Mutations at a nanobody interface

The target is an archaeal thiamine-binding protein domain-containing protein.

Target sequence: MIIGEISTAPLDKGVHLHEYVKVAVSAIKNTGVKYKTSAMSTTFEAKDLDELLRVVRDAHNAIINLGSQRVYTIVKIDDRRDVDATMETKLGGL

Starting nanobody, numbered sequentially rather than by an antibody scheme: QVQLQESGGGLVQAGGSLRLSCAASGTTYSILIMGWYRQAPGKEREFVATITSSGDTSYADSVKGRFTISRDNAKNTVYLQMNSLKPEDTAVYYCAVYVDTDDYERYWGQGTQVTVSS

The predicted pose of the binder on its target:
Amino acid sequence: MIIGEISTAPLDKGVHLHEYVKVAVSAIKNTGVKYKTSAMSTTFEAKDLDELLRVVRDAHNAIINLGSQRVYTIVKIDDRRDVDATMETKLGGL
Amino acid sequence: QVQLQESGGGLVQAGGSLRLSCAASGTTYSILIMGWYRQAPGKEREFVATITSSGDTSYADSVKGRFTISRDNAKNTVYLQMNSLKPEDTAVYYCAVYVDTDDYERYWGQGTQVTVSS
Repeated sequence: MIIGEISTAPLDKGVHLHEYVKVAVSAIKNTGVKYKTSAMSTTFEAKDLDELLRVVRDAHNAIINLGSQRVYTIVKIDDRRDVDATMETKLGGL
Repeated sequence: QVQLQESGGGLVQAGGSLRLSCAASGTTYSILIMGWYRQAPGKEREFVATITSSGDTSYADSVKGRFTISRDNAKNTVYLQMNSLKPEDTAVYYCAVYVDTDDYERYWGQGTQVTVSS
């Protein structure tokens, strides 16, 4: 699996972003990937890069589809080609 | 099993007004976001307006200044006041709600036709 991390939020909605972030997490859930939401971001597992980028697009677009005029999205991609990584194995060295 | 009941569509002359309503039922959970989307023949469904539980509103540029979204949290009902209607506003209008459950579920109404004649 490829490990992705996404943080996405509207920049045009002031300080009360809770509802928008919940909808973006719902969009990630609806892709069917294994995910975990933490305080700063959502981490997920994708079978390949195409699936990872689809998850990113769906989460980002979920906020646009609520009427945001400016969405800020940060993505991390950890593509280990030497092992079959999971979110669990990534934490195992910590 | 959230159910959405839309009403208030119909035929109106250009420059006229309509008020759409959508009542949500079948849940005890808070409704996080309510909104209106529309689909014209041969086009993709597009965003019209949303309102959050905290009262934050968003509008498509094409309707800003003409349409007003509001909600009555006690009735779980969202409204769209449409003024200065144009033939370009002709579409099926869909209500959508996001329910604040562990699953953050989105529900769609069946749609109501709005037709604006010139």

All structures and binding changes here are computed predictions, and none has been checked by measurement.

1. The starting nanobody is our first template, the best design so far. We mutate its Glu105 to Gln, at a CDR3 position with no lasting target contact. For this mutant, we'd expect binding on par with the template's. Gln105 finds no steady partner either, which may explain why removing the charge matters so little.

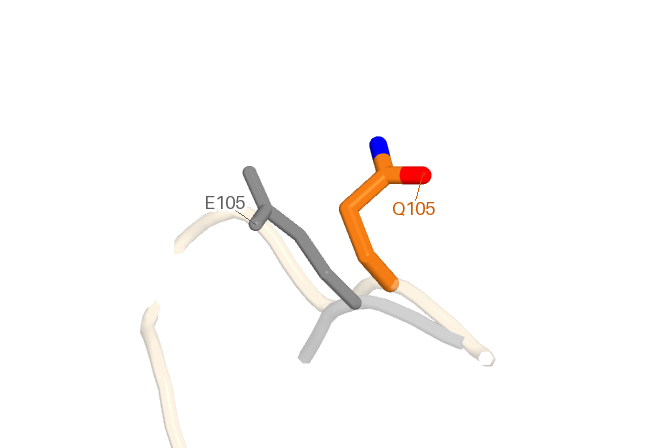
Glu105 to Gln, with the old side chain gray and the new one orange; target residues, blue in these close-ups, are too distant to appear. The close-ups each come from a single predicted structure, whose polar contacts are dashed; the description keeps to bonds found in a majority of the models.

2. Next come Ser53 to Arg, Ser54 to Thr and Asp100 to Tyr. Both CDR2 serines hydrogen-bond to the target's Glu19, while Asp100 forms a salt bridge with its Lys22. With these mutations present, the binder's hold is predicted to loosen. Arg53 and Thr54 only graze Glu19, Tyr100 rests against Lys22, and the binder's Asp56 loses its salt bridge to the target's Lys13. The lost polar bonds probably account for the decline.

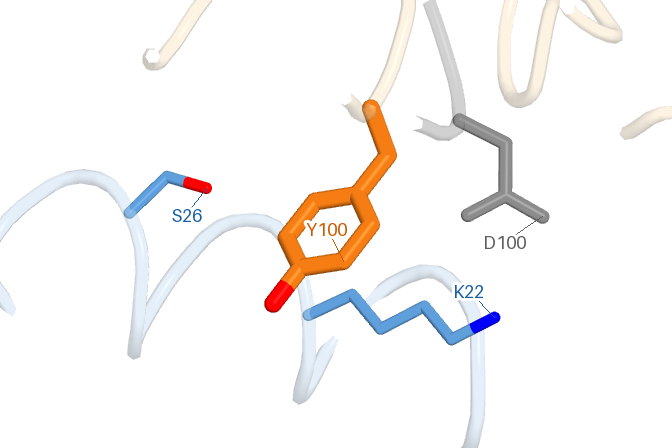
Asp100 to Tyr, with the target's Lys22 and Ser26.

3. This mutant combines Ser53 to His, Asp56 to Trp and Tyr104 to Trp. Ser53 bonds to the target's Glu19, Asp56 to its Lys13 and Tyr20, and Tyr104 lies against its Lys22 and Ser26. As a variant of the template, this is a weaker predicted binder. No reliable binding arrangement emerges, so we cannot trace the loss to particular contacts.

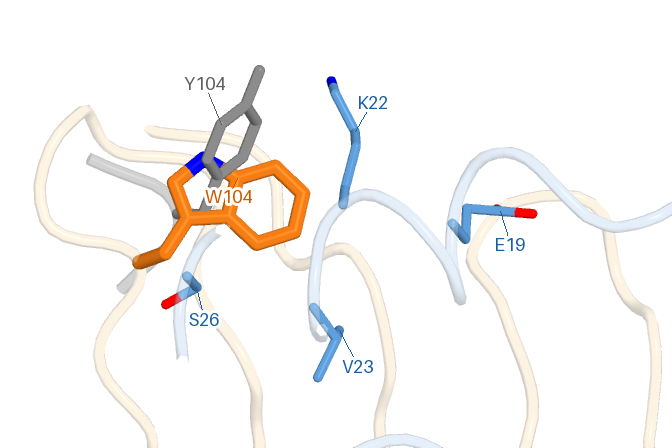
Tyr104 to Trp, with the target's Glu19, Lys22, Val23 and Ser26.

4. We try Ser54 to Pro, Ser58 to Ile and Asp100 to Arg. Ser54 bonds to the target's Glu19, Ser58 bonds to its Lys13 and touches its Gly67, and Asp100 pairs with its Lys22. We'd expect binding far weaker than the template's. The mutant cannot be placed with confidence. Losing two hydroxyls and setting a positive charge opposite Lys22 could each contribute.

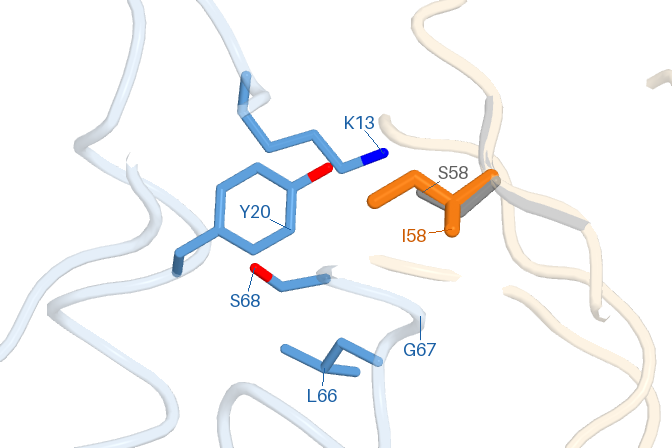
Ser58 to Ile, overlaid on the earlier design's pose, with the target's Lys13, Tyr20, Leu66, Gly67 and Ser68.

5. Now we mutate only Ser58 to Arg, replacing the small CDR2 residue that contacts the target's Lys13 and Gly67. With arginine here, the predicted hold loosens greatly. The binding arrangement is again uncertain. A long, positive side chain plausibly suits neither the available space nor the neighboring lysine.

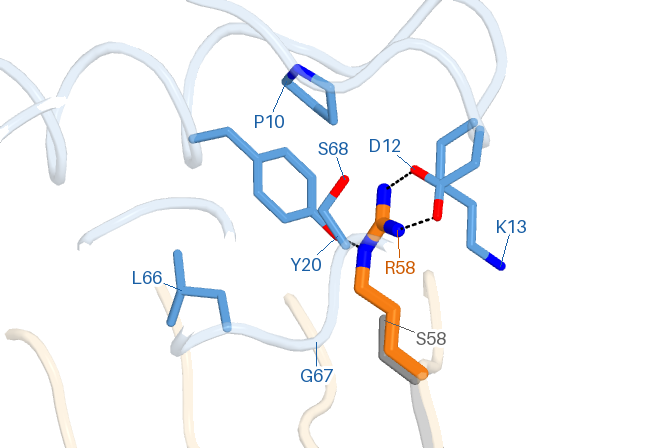
Ser58 to Arg, with target residues including Asp12, Lys13, Tyr20 and Gly67.

6. Ser53 to His, taken alone, replaces a hydrogen-bonding partner of the target's Glu19. This mutant is predicted to bind about as effectively as the template, which stays unchanged. His53 bonds to Glu19 through its backbone, and the binder's Thr52 and Thr57 gain bonds to the target's Glu19 and Lys13, respectively, perhaps in compensation. Histidine alone therefore does not explain mutant 3.

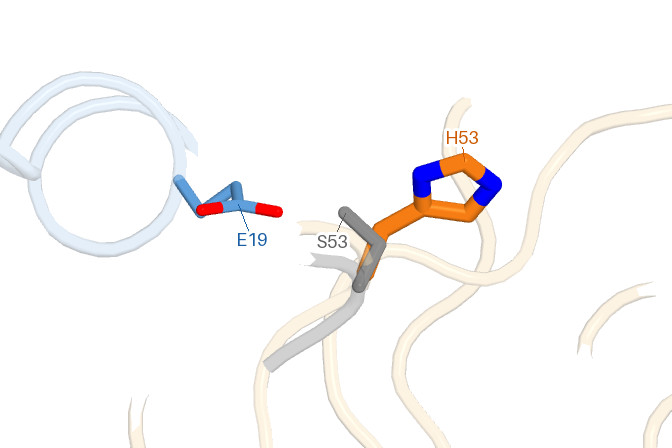
Ser53 to His, with the target's Glu19.

7. We mutate Thr57 to Tyr, at a CDR2 position that only brushes the target's Lys13. We'd expect binding much like the template's, so the template stands. Tyrosine makes the same marginal contact, suggesting that its ring adds little to the interface.

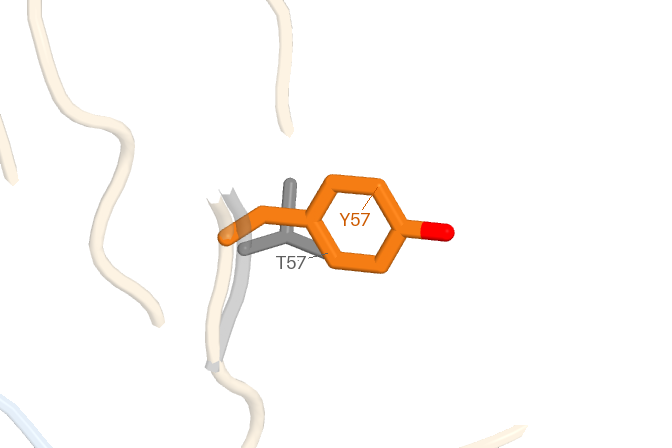
Thr57 to Tyr, with no target residue near enough to be drawn.

8. Thr52 to Asn changes a CDR2 residue lying against the target's Glu19 and Tyr20. With asparagine present, the predicted hold tightens, and this mutant becomes the template. Asn52 hydrogen-bonds to Tyr20, which loses its bond to the binder's Asp56 but gains contact with the binder's Ile33. The binder's Thr57 backbone now bonds to the target's Lys13, and its Tyr104 to the target's Glu19 backbone. A compact amide seems to support a better network of bonds here.

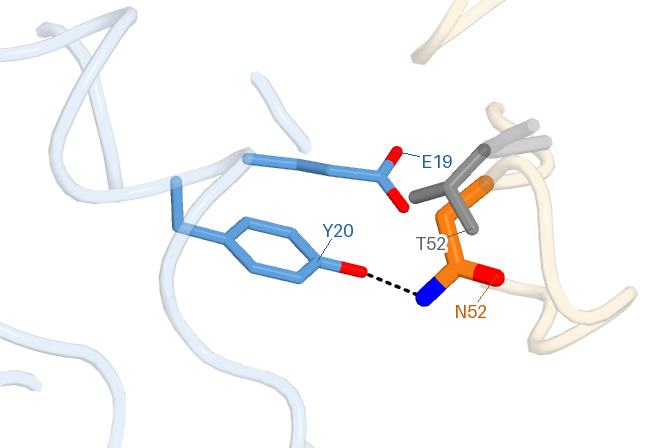
Thr52 to Asn, with the target's Glu19 and Tyr20.

9. Ser58 to Asn puts an amide in place of the hydroxyl that bonds to the target's Lys13, beside its Gly67. The mutant is a weaker predicted binder than the template. Asn58 keeps those contacts and adds bonds to the target's Tyr20 and Leu66 backbone. However, Tyr20 switches from the binder's Asn52 back to Asp56, and the binder's Thr57 releases Lys13. The new bonds apparently come at the expense of better ones.

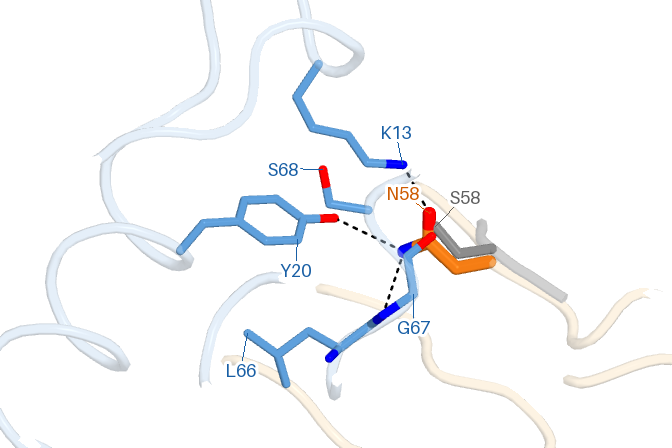
Ser58 to Asn, with the target's Lys13, Tyr20, Leu66, Gly67 and Ser68.

10. Asn52 to Tyr replaces the amide bonded to the target's Tyr20. For this mutant, we'd expect far weaker binding than the template's. No dependable pose is found. The ring may be too large for a site that accepts threonine and asparagine.

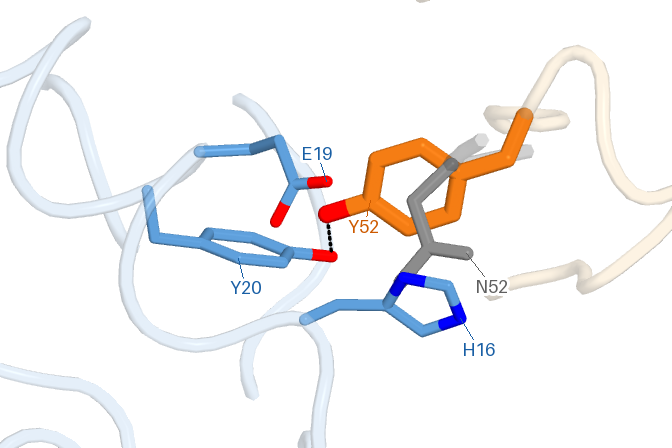
Asn52 to Tyr, with the target's His16, Glu19 and Tyr20.

11. We combine Ile33 to His, Thr57 to Tyr and Tyr104 to Gln. Ile33 sits against the target's Glu19, Tyr20 and Leu66, and the Thr57 backbone bonds to its Lys13. Tyr104 covers its Lys22, Val23 and Ser26, bonding to Ser26 and the Glu19 backbone. With these mutations, the predicted hold loosens sharply. The mutant has no trustworthy pose. Tyr57 was tolerated on the starting template, so lost nonpolar packing at 33 or 104 is the likelier cause.

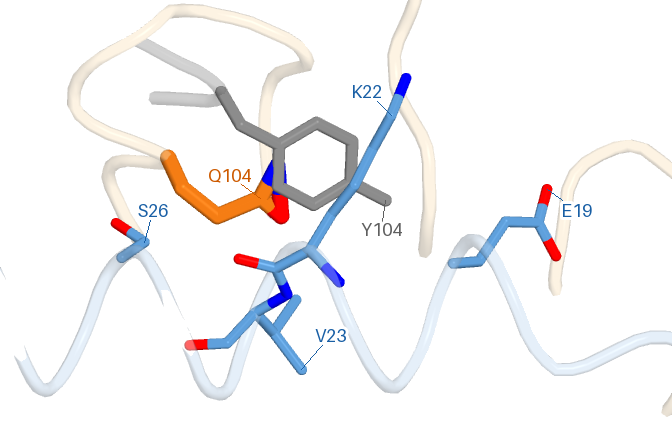
Tyr104 to Gln, with the target's Glu19, Lys22, Val23 and Ser26.

12. Ser58 to Tyr places a ring where serine meets the target's Lys13 and Gly67. This is a weaker predicted binder than the template. Tyr58 spreads across the neighboring target loops and bonds to Asp12 there, but no longer to Lys13, which also loses its salt bridge with the binder's Asp56. Every replacement tried at 58 is larger than serine, and extra bulk seems to disturb this site.

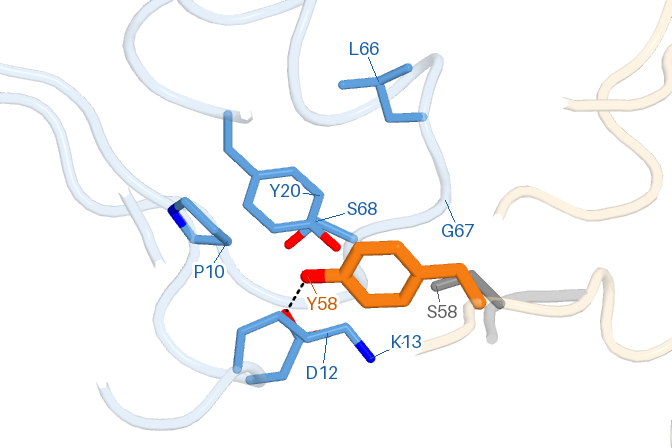
Ser58 to Tyr, with target residues including Asp12, Lys13, Tyr20 and Gly67.

13. Leu32 to Ser changes a CDR1 residue resting against the target's Glu19. We'd expect stronger binding than the template's, and we carry the mutation forward. Ser32 hydrogen-bonds to Glu19, although the binder's Tyr98 loses contact with the target's Leu66. A small hydroxyl probably suits the carboxylate better than a hydrocarbon does.

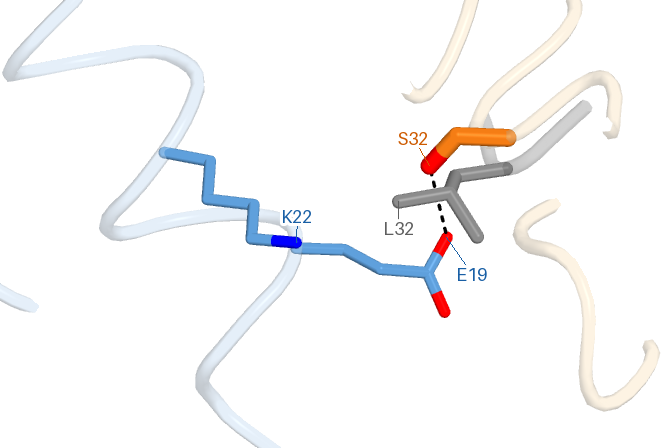
Leu32 to Ser, with the target's Glu19 and Lys22.

14. Thr101 to Asp, Glu105 to Gln and Arg106 to Gln alter CDR3 residues that have no steady target contact. With all three present, the predicted hold tightens, giving us a new template. Gln105 hydrogen-bonds to the target's Ser26 and Asn30, while Asp101 and Gln106 remain unengaged. Those bonds may help, but Gln105 alone made little difference on the starting template, so the credit belongs to the combination.

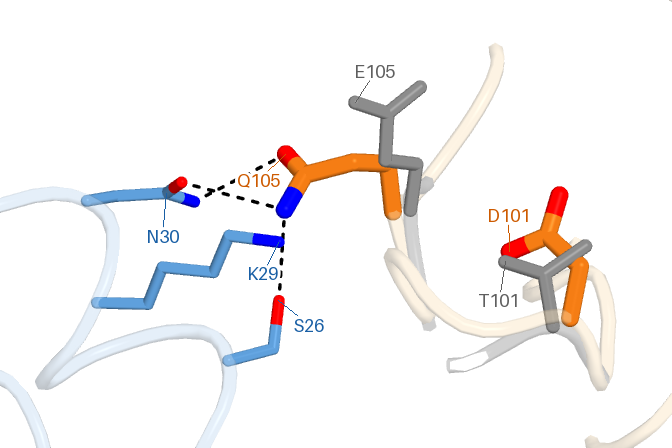
Glu105 to Gln and Thr101 to Asp, with the target's Ser26, Lys29 and Asn30.

15. We make Asp56 to Phe, Tyr104 to Glu and Gln105 to Asn. Asp56 pairs with the target's Lys13, Tyr104 lies along its helix from Glu19 to Ser26, and Gln105 bonds to its Ser26 and Asn30. The mutant is a far weaker predicted binder than the template. Phe56 touches the target's Lys13 and His16 without a salt bridge, Glu104 has no lasting contact, and the shorter Asn105 reaches only Ser26. The binder's Ser32, Asn52 and Thr57 also lose their previous bonds, so the damage is probably shared.

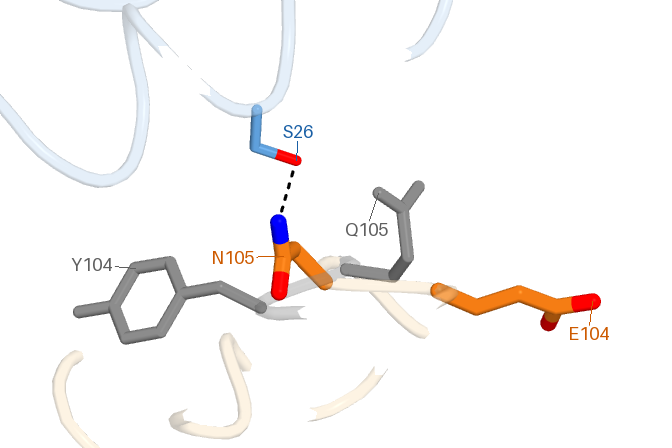
Tyr104 to Glu and Gln105 to Asn, with the old binder overlaid on the new pose and the target's Ser26 shown.

16. Ser32 to Lys replaces a hydroxyl bonded to the target's Glu19. We'd expect weaker binding than the template's. Despite its complementary charge, Lys32 merely rests against Glu19, and the binder's Tyr104 loses its bond to that residue's backbone. Like leucine, lysine may be too bulky here.

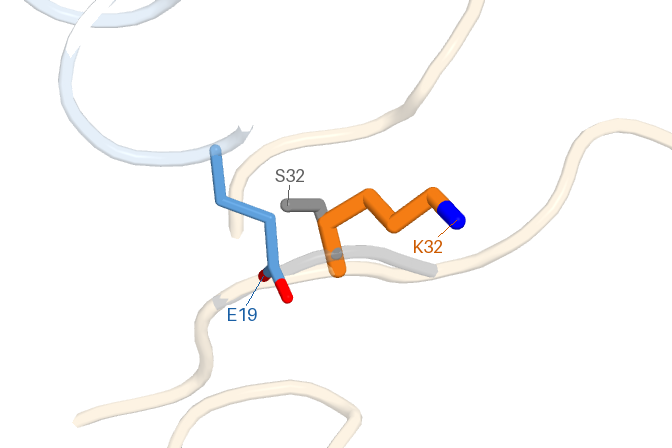
Ser32 to Lys, with the target's Glu19.

The best design is mutant 14, predicted to bind far better than the starting nanobody. It carries Leu32 to Ser, Thr52 to Asn, Thr101 to Asp, Glu105 to Gln and Arg106 to Gln.

Final sequence: QVQLQESGGGLVQAGGSLRLSCAASGTTYSISIMGWYRQAPGKEREFVATINSSGDTSYADSVKGRFTISRDNAKNTVYLQMNSLKPEDTAVYYCAVYVDDDDYQQYWGQGTQVTVSS

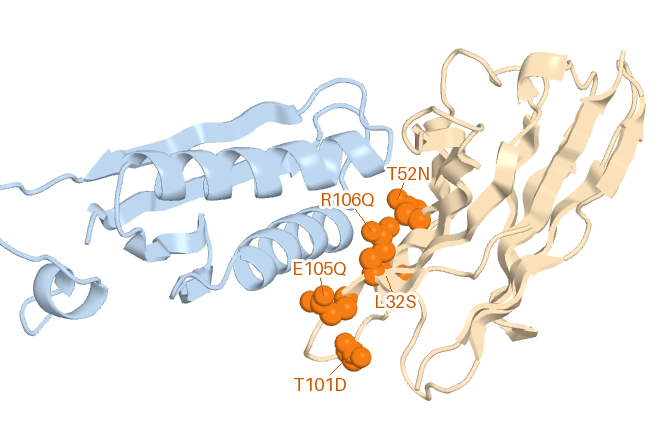
The final complex, with the target pale blue, the binder pale orange and the side chains that differ from the start as orange spheres.

The predictions favor compact polar partners for the target's Glu19 and Tyr20, supplied by the binder's Ser32, Ser53 and Asn52, with Ser58 staying small beside the target's Lys13. The binder's acidic Asp56, Asp100 and Asp103 meet the target's Lys13, Lys22 and Lys29, respectively. Its aromatic Tyr104 covers the target's Lys22 and Val23, and Gln105 reaches Ser26 and Asn30 on the same helix, though these roles are inferred from contacts and combined mutations.

The binder's Ile33, Phe47 and Tyr98 provide nonpolar packing around the target's Leu66 and Val23, while its Tyr37 and Thr50 bond to the target's backbone. None of these five is tested alone.

The predictions disfavor bulky side chains at binder positions 32, 52 and 58, and mutants that give up salt bridges or Tyr104. Extra contacts appear to help only when the surrounding network of bonds holds up.